The target was the plasmid stabilization system protein from the PVC group, with the sequence: MNVQLSGEAERDLLNGVAFYDGGDRHAGDHFLESLTTDLRSLSFLGGVHAMRHGYHCMSASRFPFAIYYAVDSGSIFVIAILDERRDPGWIANRLQLG

The starting binder was a nanobody, numbered sequentially along its chain: QVQLQESGGGLVQPGGSLRLSCAASGFTFRVYAMSWVRQAPGEGREWVSDISRKGDEKYYADSVKGRFTIARDNVKNTLYLLMDSLKSDDTAVYYCARPALPLSTRGDYAYWGQGTQVTVSS

Computed backbone of the complex, before any changes:
């Protein structure tokens, strides 16, 4: 299946990279590499993950992040990549607004 | 929507130089690795060069190594290809390409520009 990132999911990735770069100069690159590997797995695992807030939710393998996505017509649309430690209300609100 | 617009092509004599530009919009440019790919008449597309999202890692096809330089400006959202010592074999349409996911995988390009023609005259 084809995997695509929404503009908001792209911004989520950039924000995560910036966050980890602030602590350790190489941590942001490690974050992006790990998250890209997780995202690539959706090409064959897309649709198997349980739903949260109206979207499929895959936990990242090496970082405390969740990848929220929808499956439509054999394509996977990643709509958010969010830190799991954030306030649950903030997460719910972000996912309802798109 | 993702948009990639190449420019800077033209007619040049052998041994000449050109600088190609690719203006990017509709996505977060600085999170993606970017590529140049070319297509000569009657041939398949040929990978030319890759650049990492930060611009600190650059890779070249053997046919262009030492003559071409890839660069990016993450403030202006622009990808560049500086071509020196041009040969007739370099005649092609040059495309700026973006992968589907941030890290580049050759042959896995989701988005392409319209291309810019480079012709090295005899």
């Amino acid at each position: 299946m084809n995997v695509q990132l929404s503009g908001e999911a792209e911004r989520d990735l950039l924000n995560g990279v910036a966050f980890y770069d602030g602590g350790d100069r190489h941590a942001g690159d490690h974050f992006l590499e790990s998250l890209t590997t997780d995202l690539r797995s959706l090409s064959f695992l897309g649709g198997v993950h349980a739903m949260r807030h109206g979207y499929h939710c895959m936990s990242a393998s090496r970082f405390p992040f969740a990848i929220y996505y929808a499956v439509d017509s054999g394509s996977i649309f990643v709509i958010a990549i969010l830190d799991e430690r954030r306030d649950p209300g903030w997460i719910a609100n972000r996912l309802q607004l798109g | 929507q993702v948009q990639l617009q190449e420019s800077g092509g033209g007619l040049v004599q052998p041994g000449g130089s050109l600088r190609l530009s690719c203006a990017a919009s509709g996505f977060t440019f600085r999170v993606y690795a970017m590529s140049w790919v070319r297509q000569a008449p009657g041939e398949g597309r040929e990978w030319v060069s890759d650049i990492s999202r930060k611009g600190d890692e650059k890779y070249y096809a053997d046919s262009v190594k030492g003559r071409f330089t890839i660069a990016r400006d993450n403030v202006k959202n622009t990808l560049y290809l500086l071509m020196d010592s041009l040969k007739s074999d370099d005649t092609a349409v040059y495309y700026c390409a973006r992968p589907a996911l941030p890290l580049s995988t050759r042959g896995d390009y989701a988005y392409w520009g319209q291309g810019t023609q480079v012709t090295v005259s005899s």

All structures and outcomes were computed rather than measured, each shift in binding reflecting how a variant's predicted interface was rated.

## Variant 1: F27->L

The first change, F27->L, replaced a CDR1 phenylalanine that only grazed target E10. Predicted binding became far worse, and the starting design remained the incumbent. The variant could not be placed reliably on the target. So faint a contact does not explain the loss, although the ring may have supported the shape of CDR1.

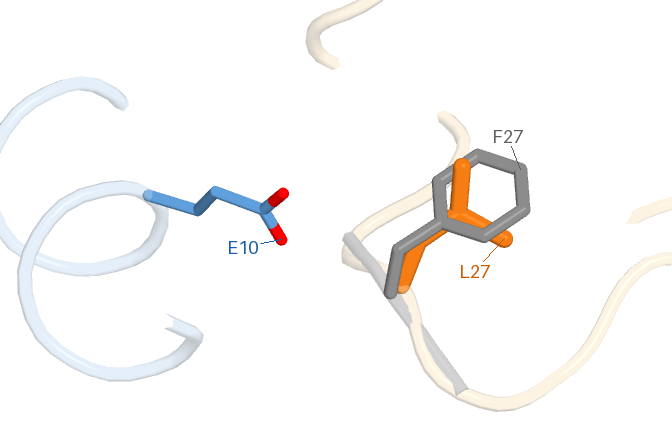
F27->L near target E10, overlaid on the incumbent's pose, with the old side chain gray, the new one orange and the target residue blue. In every panel, a dashed line is a polar contact in that particular model; the description keeps to bonds found in a majority of the models.

## Variant 2: R53->K and R98->G

R53->K altered a CDR2 arginine that formed a salt bridge with target D29 and lay against target L32, while R98->G removed a CDR3 side chain at the edge of target E10. Together they likely disfavored complex formation severely, and neither was kept. No dependable pose emerged. Lysine preserves the charge, whereas glycine loses it and loosens the backbone, but the two effects could not be separated.

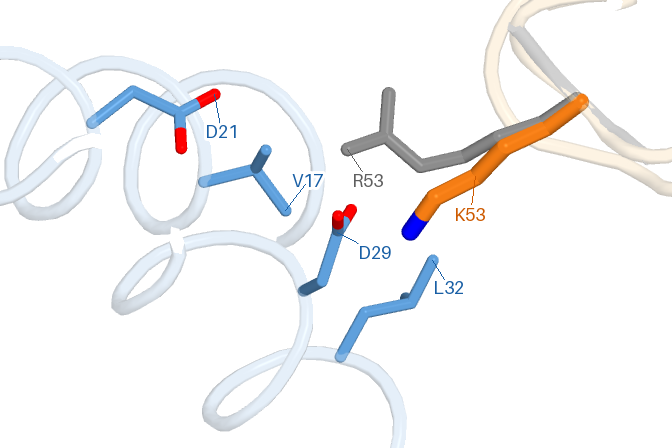
R53->K overlaid on the incumbent's pose, with target V17, D21, D29 and L32.

## Variant 3: P102->N

In CDR3, P102->N replaced a proline resting on target L5 and L32. Compared with the incumbent, the variant showed a large loss of predicted affinity and was discarded. Its placement was uncertain. A polar amide probably suited the two leucines poorly, and the loop may also have missed the rigidity of proline.

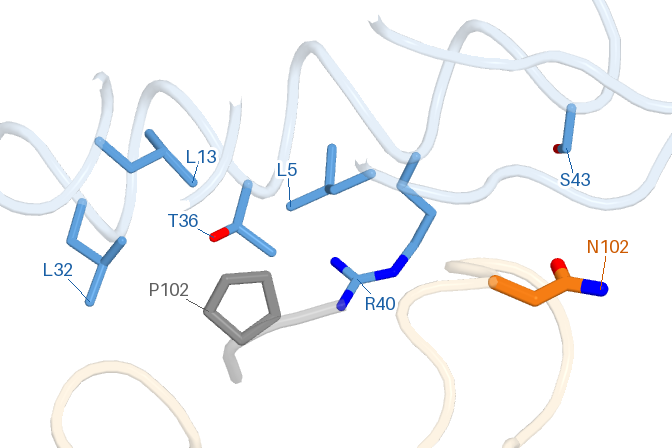
P102->N overlaid on the incumbent's pose, near target L5, L13, L32 and T36.

## Variant 4: L101->G

L101->G removed the CDR3 side chain that lay against target L39 and R40. Predicted affinity fell far below that of the incumbent, which stayed in place. No convincing complex was obtained. Glycine presumably left the target's leucine and the aliphatic stem of its arginine uncovered, while making the loop more flexible.

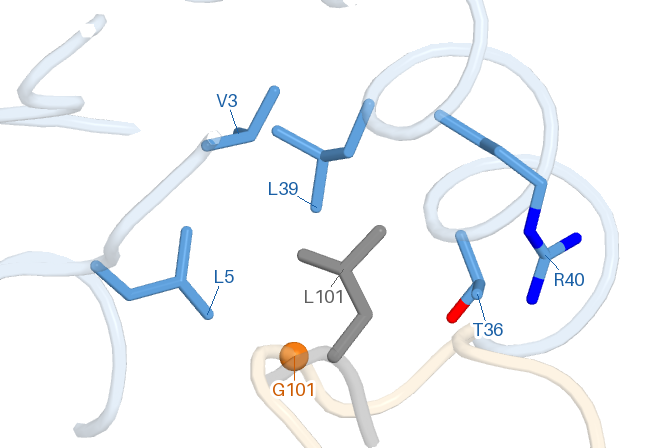
L101->G overlaid on the incumbent's pose, near target L5, T36, L39 and R40.

## Variant 5: T28->L and L103->V

T28->L replaced a CDR1 threonine that touched target E10 and hydrogen-bonded to it through both backbone and side chain. L103->V shortened a CDR3 residue lying on target L32, E33 and T36. With this pair, predicted binding improved, and the variant became the incumbent.

Binder L28 gave up the side-chain hydrogen bond but kept the backbone one, and spread over target E10, R11 and L14. Binder V103 retained the earlier packing and added a backbone hydrogen bond to target R40, while binder L101 reached target L5. Broader nonpolar contact and a better-seated CDR3 may both have helped, but neither change was tested alone.

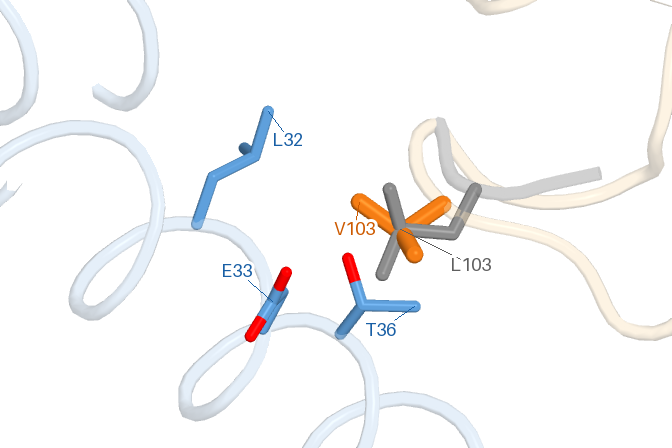
L103->V beside target L32, E33 and T36.

## Variant 6: V31->Y and P102->Y

V31->Y enlarged a CDR1 residue in slight contact with target E10, L13 and L32, and P102->Y replaced the proline on target L5 and L32. The two tyrosines were predicted to disfavor complex formation strongly and were not retained.

Binder Y31 met target L14, while binder Y102 hydrogen-bonded to target E10 and lay against it and target L13, L14 and L32. Binder K54 gained a salt bridge to target D21. However, binder L28 lost its hold on target E10, and binder L101 left target L5. The bulky rings may have made their contacts by displacing more valuable ones.

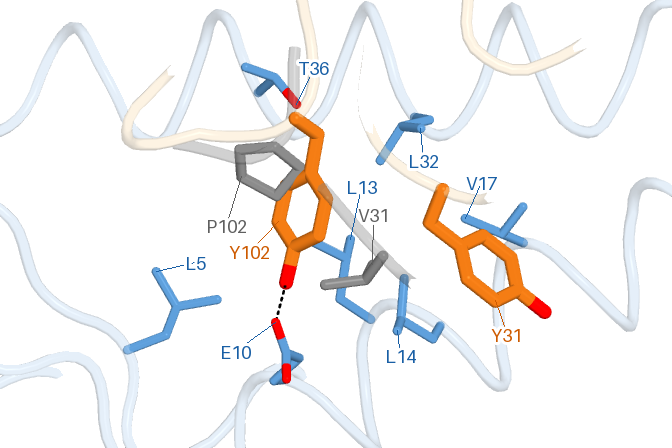
P102->Y and V31->Y among target L5, E10, L13, L14 and L32.

## Variant 7: Y32->M

Y32->M replaced the CDR1 tyrosine that leaned on target E10 and hydrogen-bonded to it. Relative to the incumbent, the variant lost much of its predicted affinity and was set aside. Its binding geometry remained unresolved. Methionine cannot donate a hydrogen bond to a carboxylate and has no flat ring, and either deficit could have mattered.

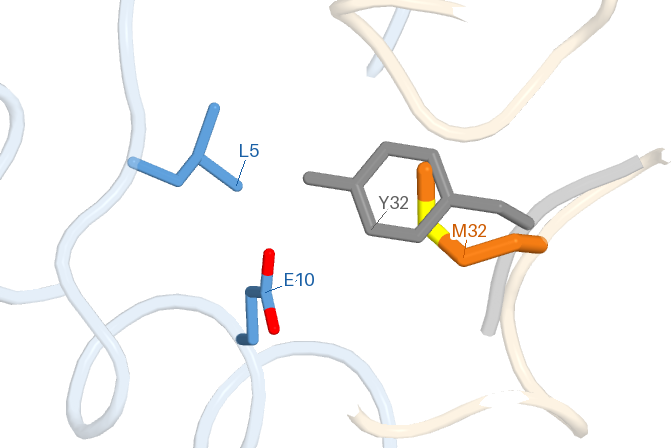
Y32->M beside target L5 and E10.

## Variant 8: L101->N and V103->I

L101->N put an amide where leucine spanned target L5, T36, L39 and R40. V103->I enlarged the valine that covered target L32, E33 and T36 and made a backbone hydrogen bond to target R40. Computed affinity was greatly diminished, so the incumbent stood. No trustworthy pose was found. Lost hydrophobic contact at binder position 101 would agree with the glycine result, though the isoleucine may have contributed.

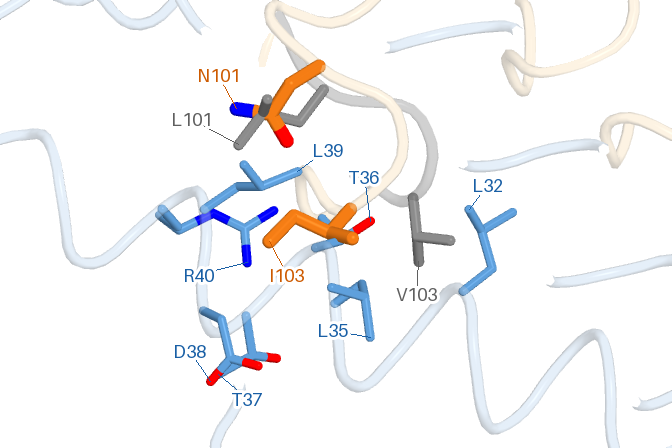
V103->I and L101->N overlaid on the incumbent's pose, near target L32, T36, L39 and R40.

## Variant 9: P102->N and Y111->H

P102->N again removed the proline from target L5 and L32, now alongside Y111->H at a CDR3 residue that skimmed target Q4. Modelled binding worsened sharply, and both changes were dropped. The complex could not be modelled with confidence. Because the asparagine had been damaging alone, it was probably sufficient here, leaving the histidine's effect unknown.

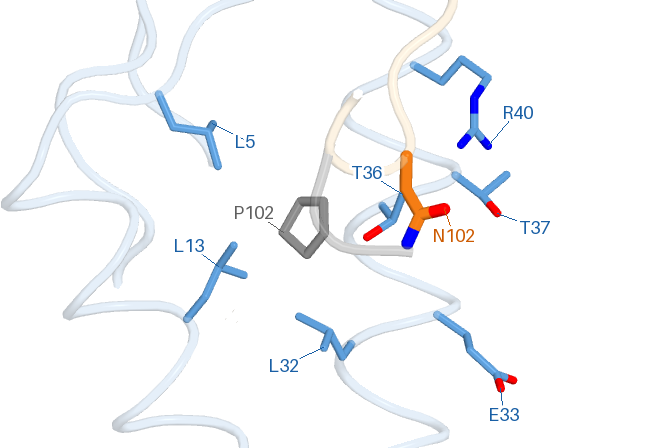
P102->N overlaid on the incumbent's pose, with target L5, L13, L32 and R40.

## Variant 10: T105->N

T105->N exchanged one small polar residue for another at a CDR3 position just within reach of target R40. The change likely left complex formation about as favorable as before and was not adopted. The asparagine made the same glancing contact, suggesting a peripheral position.

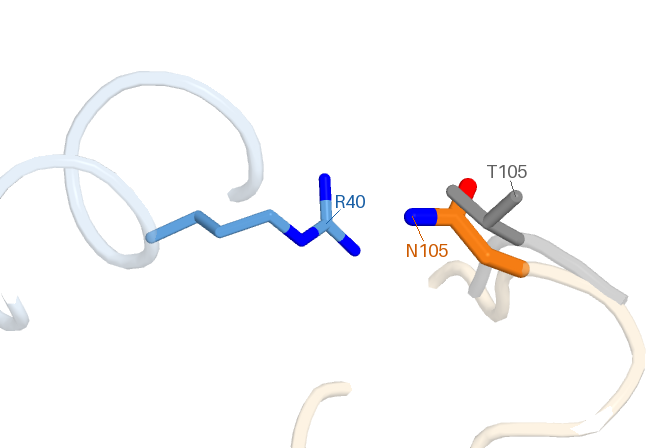
T105->N beside target R40.

## Variant 11: R98->I

R98->I altered only the CDR3 arginine that brushed target E10. Against the incumbent, the variant showed a steep drop in predicted affinity and was rejected. It had no well-defined pose. The slight direct contact does not account for this, but the arginine may have organized the loop or offered favorable charge near the glutamate, consistent with the result of the pair containing R98->G.

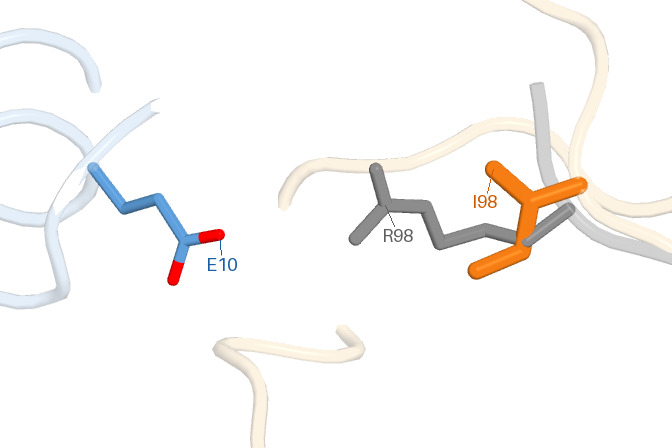
R98->I overlaid on the incumbent's pose, near target E10.

## Variant 12: K58->T

K58->T replaced a CDR2 lysine that had no persistent contact with the target. Predicted affinity was essentially retained, and the incumbent was unchanged. The threonine also stayed clear of the target, which probably explains why losing the charge mattered so little.

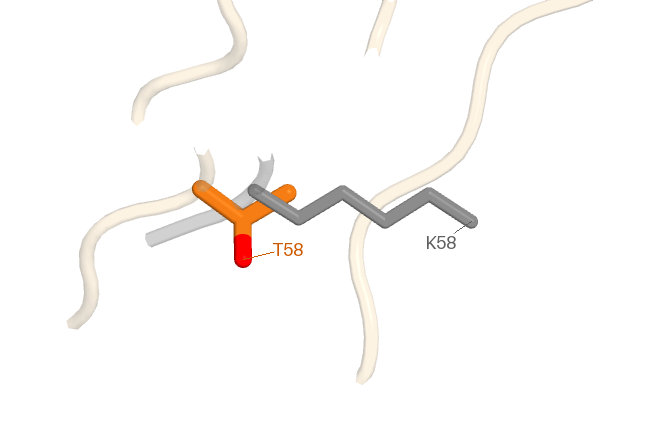
K58->T, with no target residue close enough to be drawn.

## Variant 13: L28->G

L28->G removed the CDR1 side chain covering target E10, R11 and L14, at a position with a backbone hydrogen bond to that glutamate. Predicted binding became much poorer, and leucine was kept. The variant's placement was unreliable. Glycine can still form backbone hydrogen bonds, so the loss more likely came from missing packing or a looser loop than either threonine or leucine allowed.

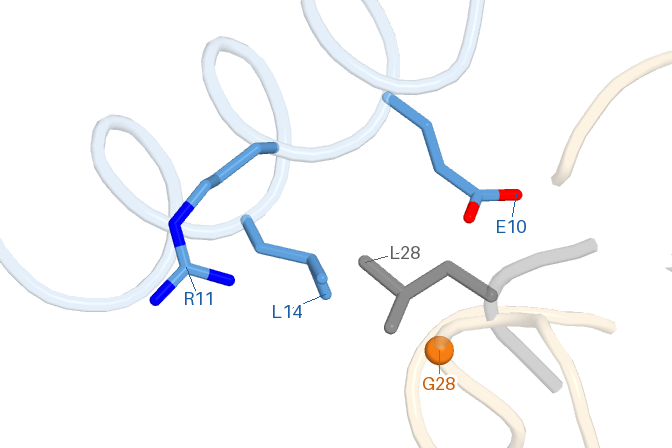
L28->G beside target E10, R11 and L14.

## Variant 14: P102->V and V103->T

P102->V replaced the proline on target L5 and L32, and V103->T introduced a hydroxyl into the side chain on target L32, E33 and T36. The pair likely made complex formation far less favorable and was not carried forward. No credible arrangement was predicted. Valine lacks proline's backbone constraint, and threonine adds polarity against a partly nonpolar surface, so either could have been responsible.

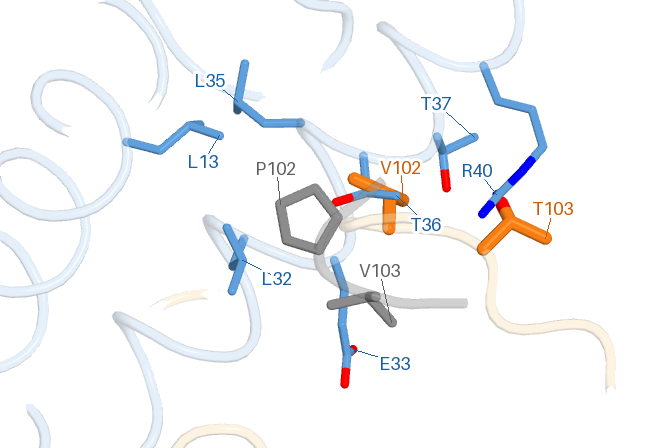
P102->V and V103->T overlaid on the incumbent's pose, near target L13, L32, E33 and T36.

## Variant 15: L101->I and Y111->F

L101->I moved the branch point of the side chain spanning target L5, T36, L39 and R40, while Y111->F removed a hydroxyl from the residue bordering target Q4. Compared with the incumbent, this binder suffered a large loss of expected affinity and was discarded. Its pose could not be established. Binder position 101 may require leucine's shape as well as its hydrophobicity, but a role for the tyrosine hydroxyl could not be excluded.

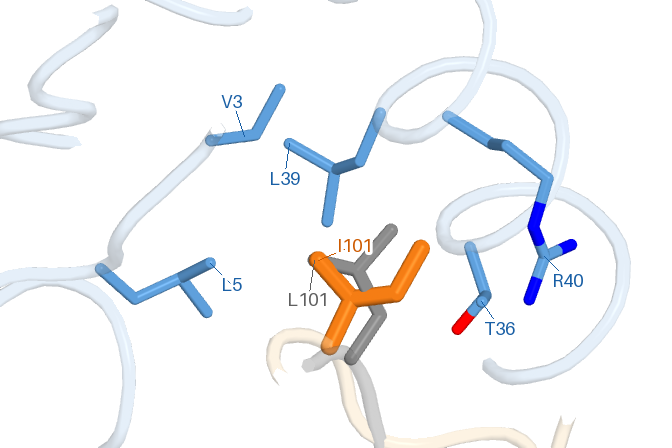
L101->I among target V3, L5, T36, L39 and R40.

## Variant 16: S52->N and R53->H

In CDR2, S52->N changed a serine with no stable target contact, and R53->H replaced the arginine paired with target D29. Predicted affinity improved, and the variant became the new incumbent.

Binder N52 still made no lasting contact, while binder H53 gave up the salt bridge and settled against target L32. Elsewhere, binder V31 reached target L14 and binder K54 formed a salt bridge with target D21, although binder E57 approached the like-charged target D29. A more compact residue at position 53 may have let the loops sit closer, but an indirect effect of the asparagine was also possible.

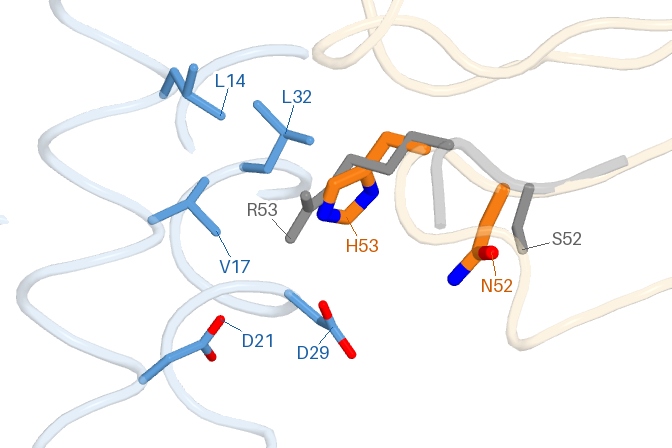
R53->H and S52->N near target L14, V17, D21, D29 and L32.

## Variant 17: V31->L

V31->L lengthened the CDR1 side chain that now rested on target E10 and L14. With this single change, predicted binding became stronger, and the variant took over as incumbent. The leucine kept both contacts and extended to target L13 and L32, while binder H53 gained a hydrogen bond to target D29. Leucine probably filled a hydrophobic space that valine had only partly occupied. The earlier tyrosine may have been too bulky for it, though that change was never isolated.

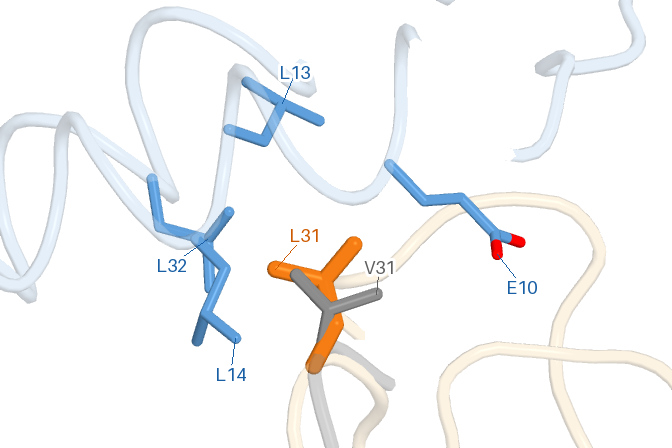
V31->L among target E10, L13, L14 and L32.

## Variant 18: R30->W and V103->L

R30->W replaced a CDR1 arginine lying on target L14. V103->L restored the starting residue where valine contacted target L32, E33 and T36 and made a backbone hydrogen bond to target R40. The combination was predicted to disfavor complex formation heavily and was rejected.

Binder W30 still touched only target L14, and binder L103 lost target T36 and the bond to target R40. Binder L31 also withdrew from target L14 and L32, and binder H53 lost its hydrogen bond to target D29. One or both larger side chains may have pushed the binder out of its close fit.

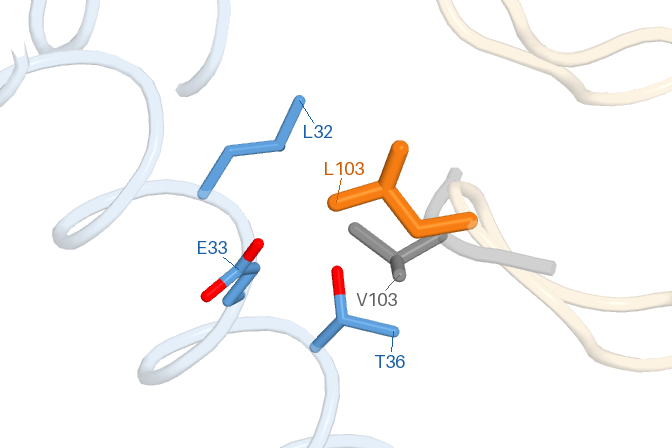
V103->L beside target L32, E33 and T36.

## The resulting design and the target's preferences

Variant 17 was the best overall, with a confidently modelled interface and far better predicted binding than the start. It carried T28->L, V31->L, S52->N, R53->H and L103->V, giving the sequence: QVQLQESGGGLVQPGGSLRLSCAASGFLFRLYAMSWVRQAPGEGREWVSDINHKGDEKYYADSVKGRFTIARDNVKNTLYLLMDSLKSDDTAVYYCARPALPVSTRGDYAYWGQGTQVTVSS

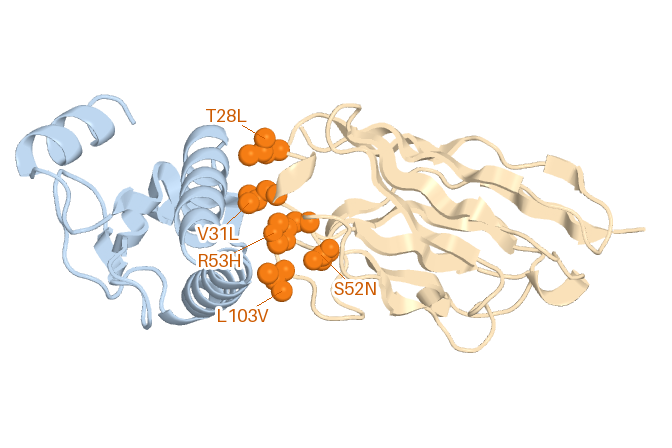
The whole final complex, with the target pale blue, the binder pale orange and the side chains that differ from the start as orange spheres.

The predictions favored a binder that covered the target's leucine-rich, largely helical face with closely fitted aliphatic side chains. In CDR1, this meant leucines at positions 28 and 31, around target E10 and L14. In CDR3, it meant leucine at 101 against target L5 and L39, proline at 102 against target L5 and L32, and a compact valine at 103, although position 103 was only varied alongside other changes.

Polar partners for the target's acidic residues completed the favored interface. Target E10 took hydrogen bonds from binder Y32 and the backbone of binder L28, target D29 paired with binder H53 and K54, and that lysine also reached target D21. Binder F27 and R98 were worth preserving despite little direct contact, whereas positions 58 and 105 tolerated the polar replacements tried. The predictions argued against glycine at binder positions 28 and 101, asparagine at 102 and methionine at 32. On the less certain evidence of paired changes, they also disfavored polar residues at 101 and 103 and bulky aromatics at 30, 31 and 102.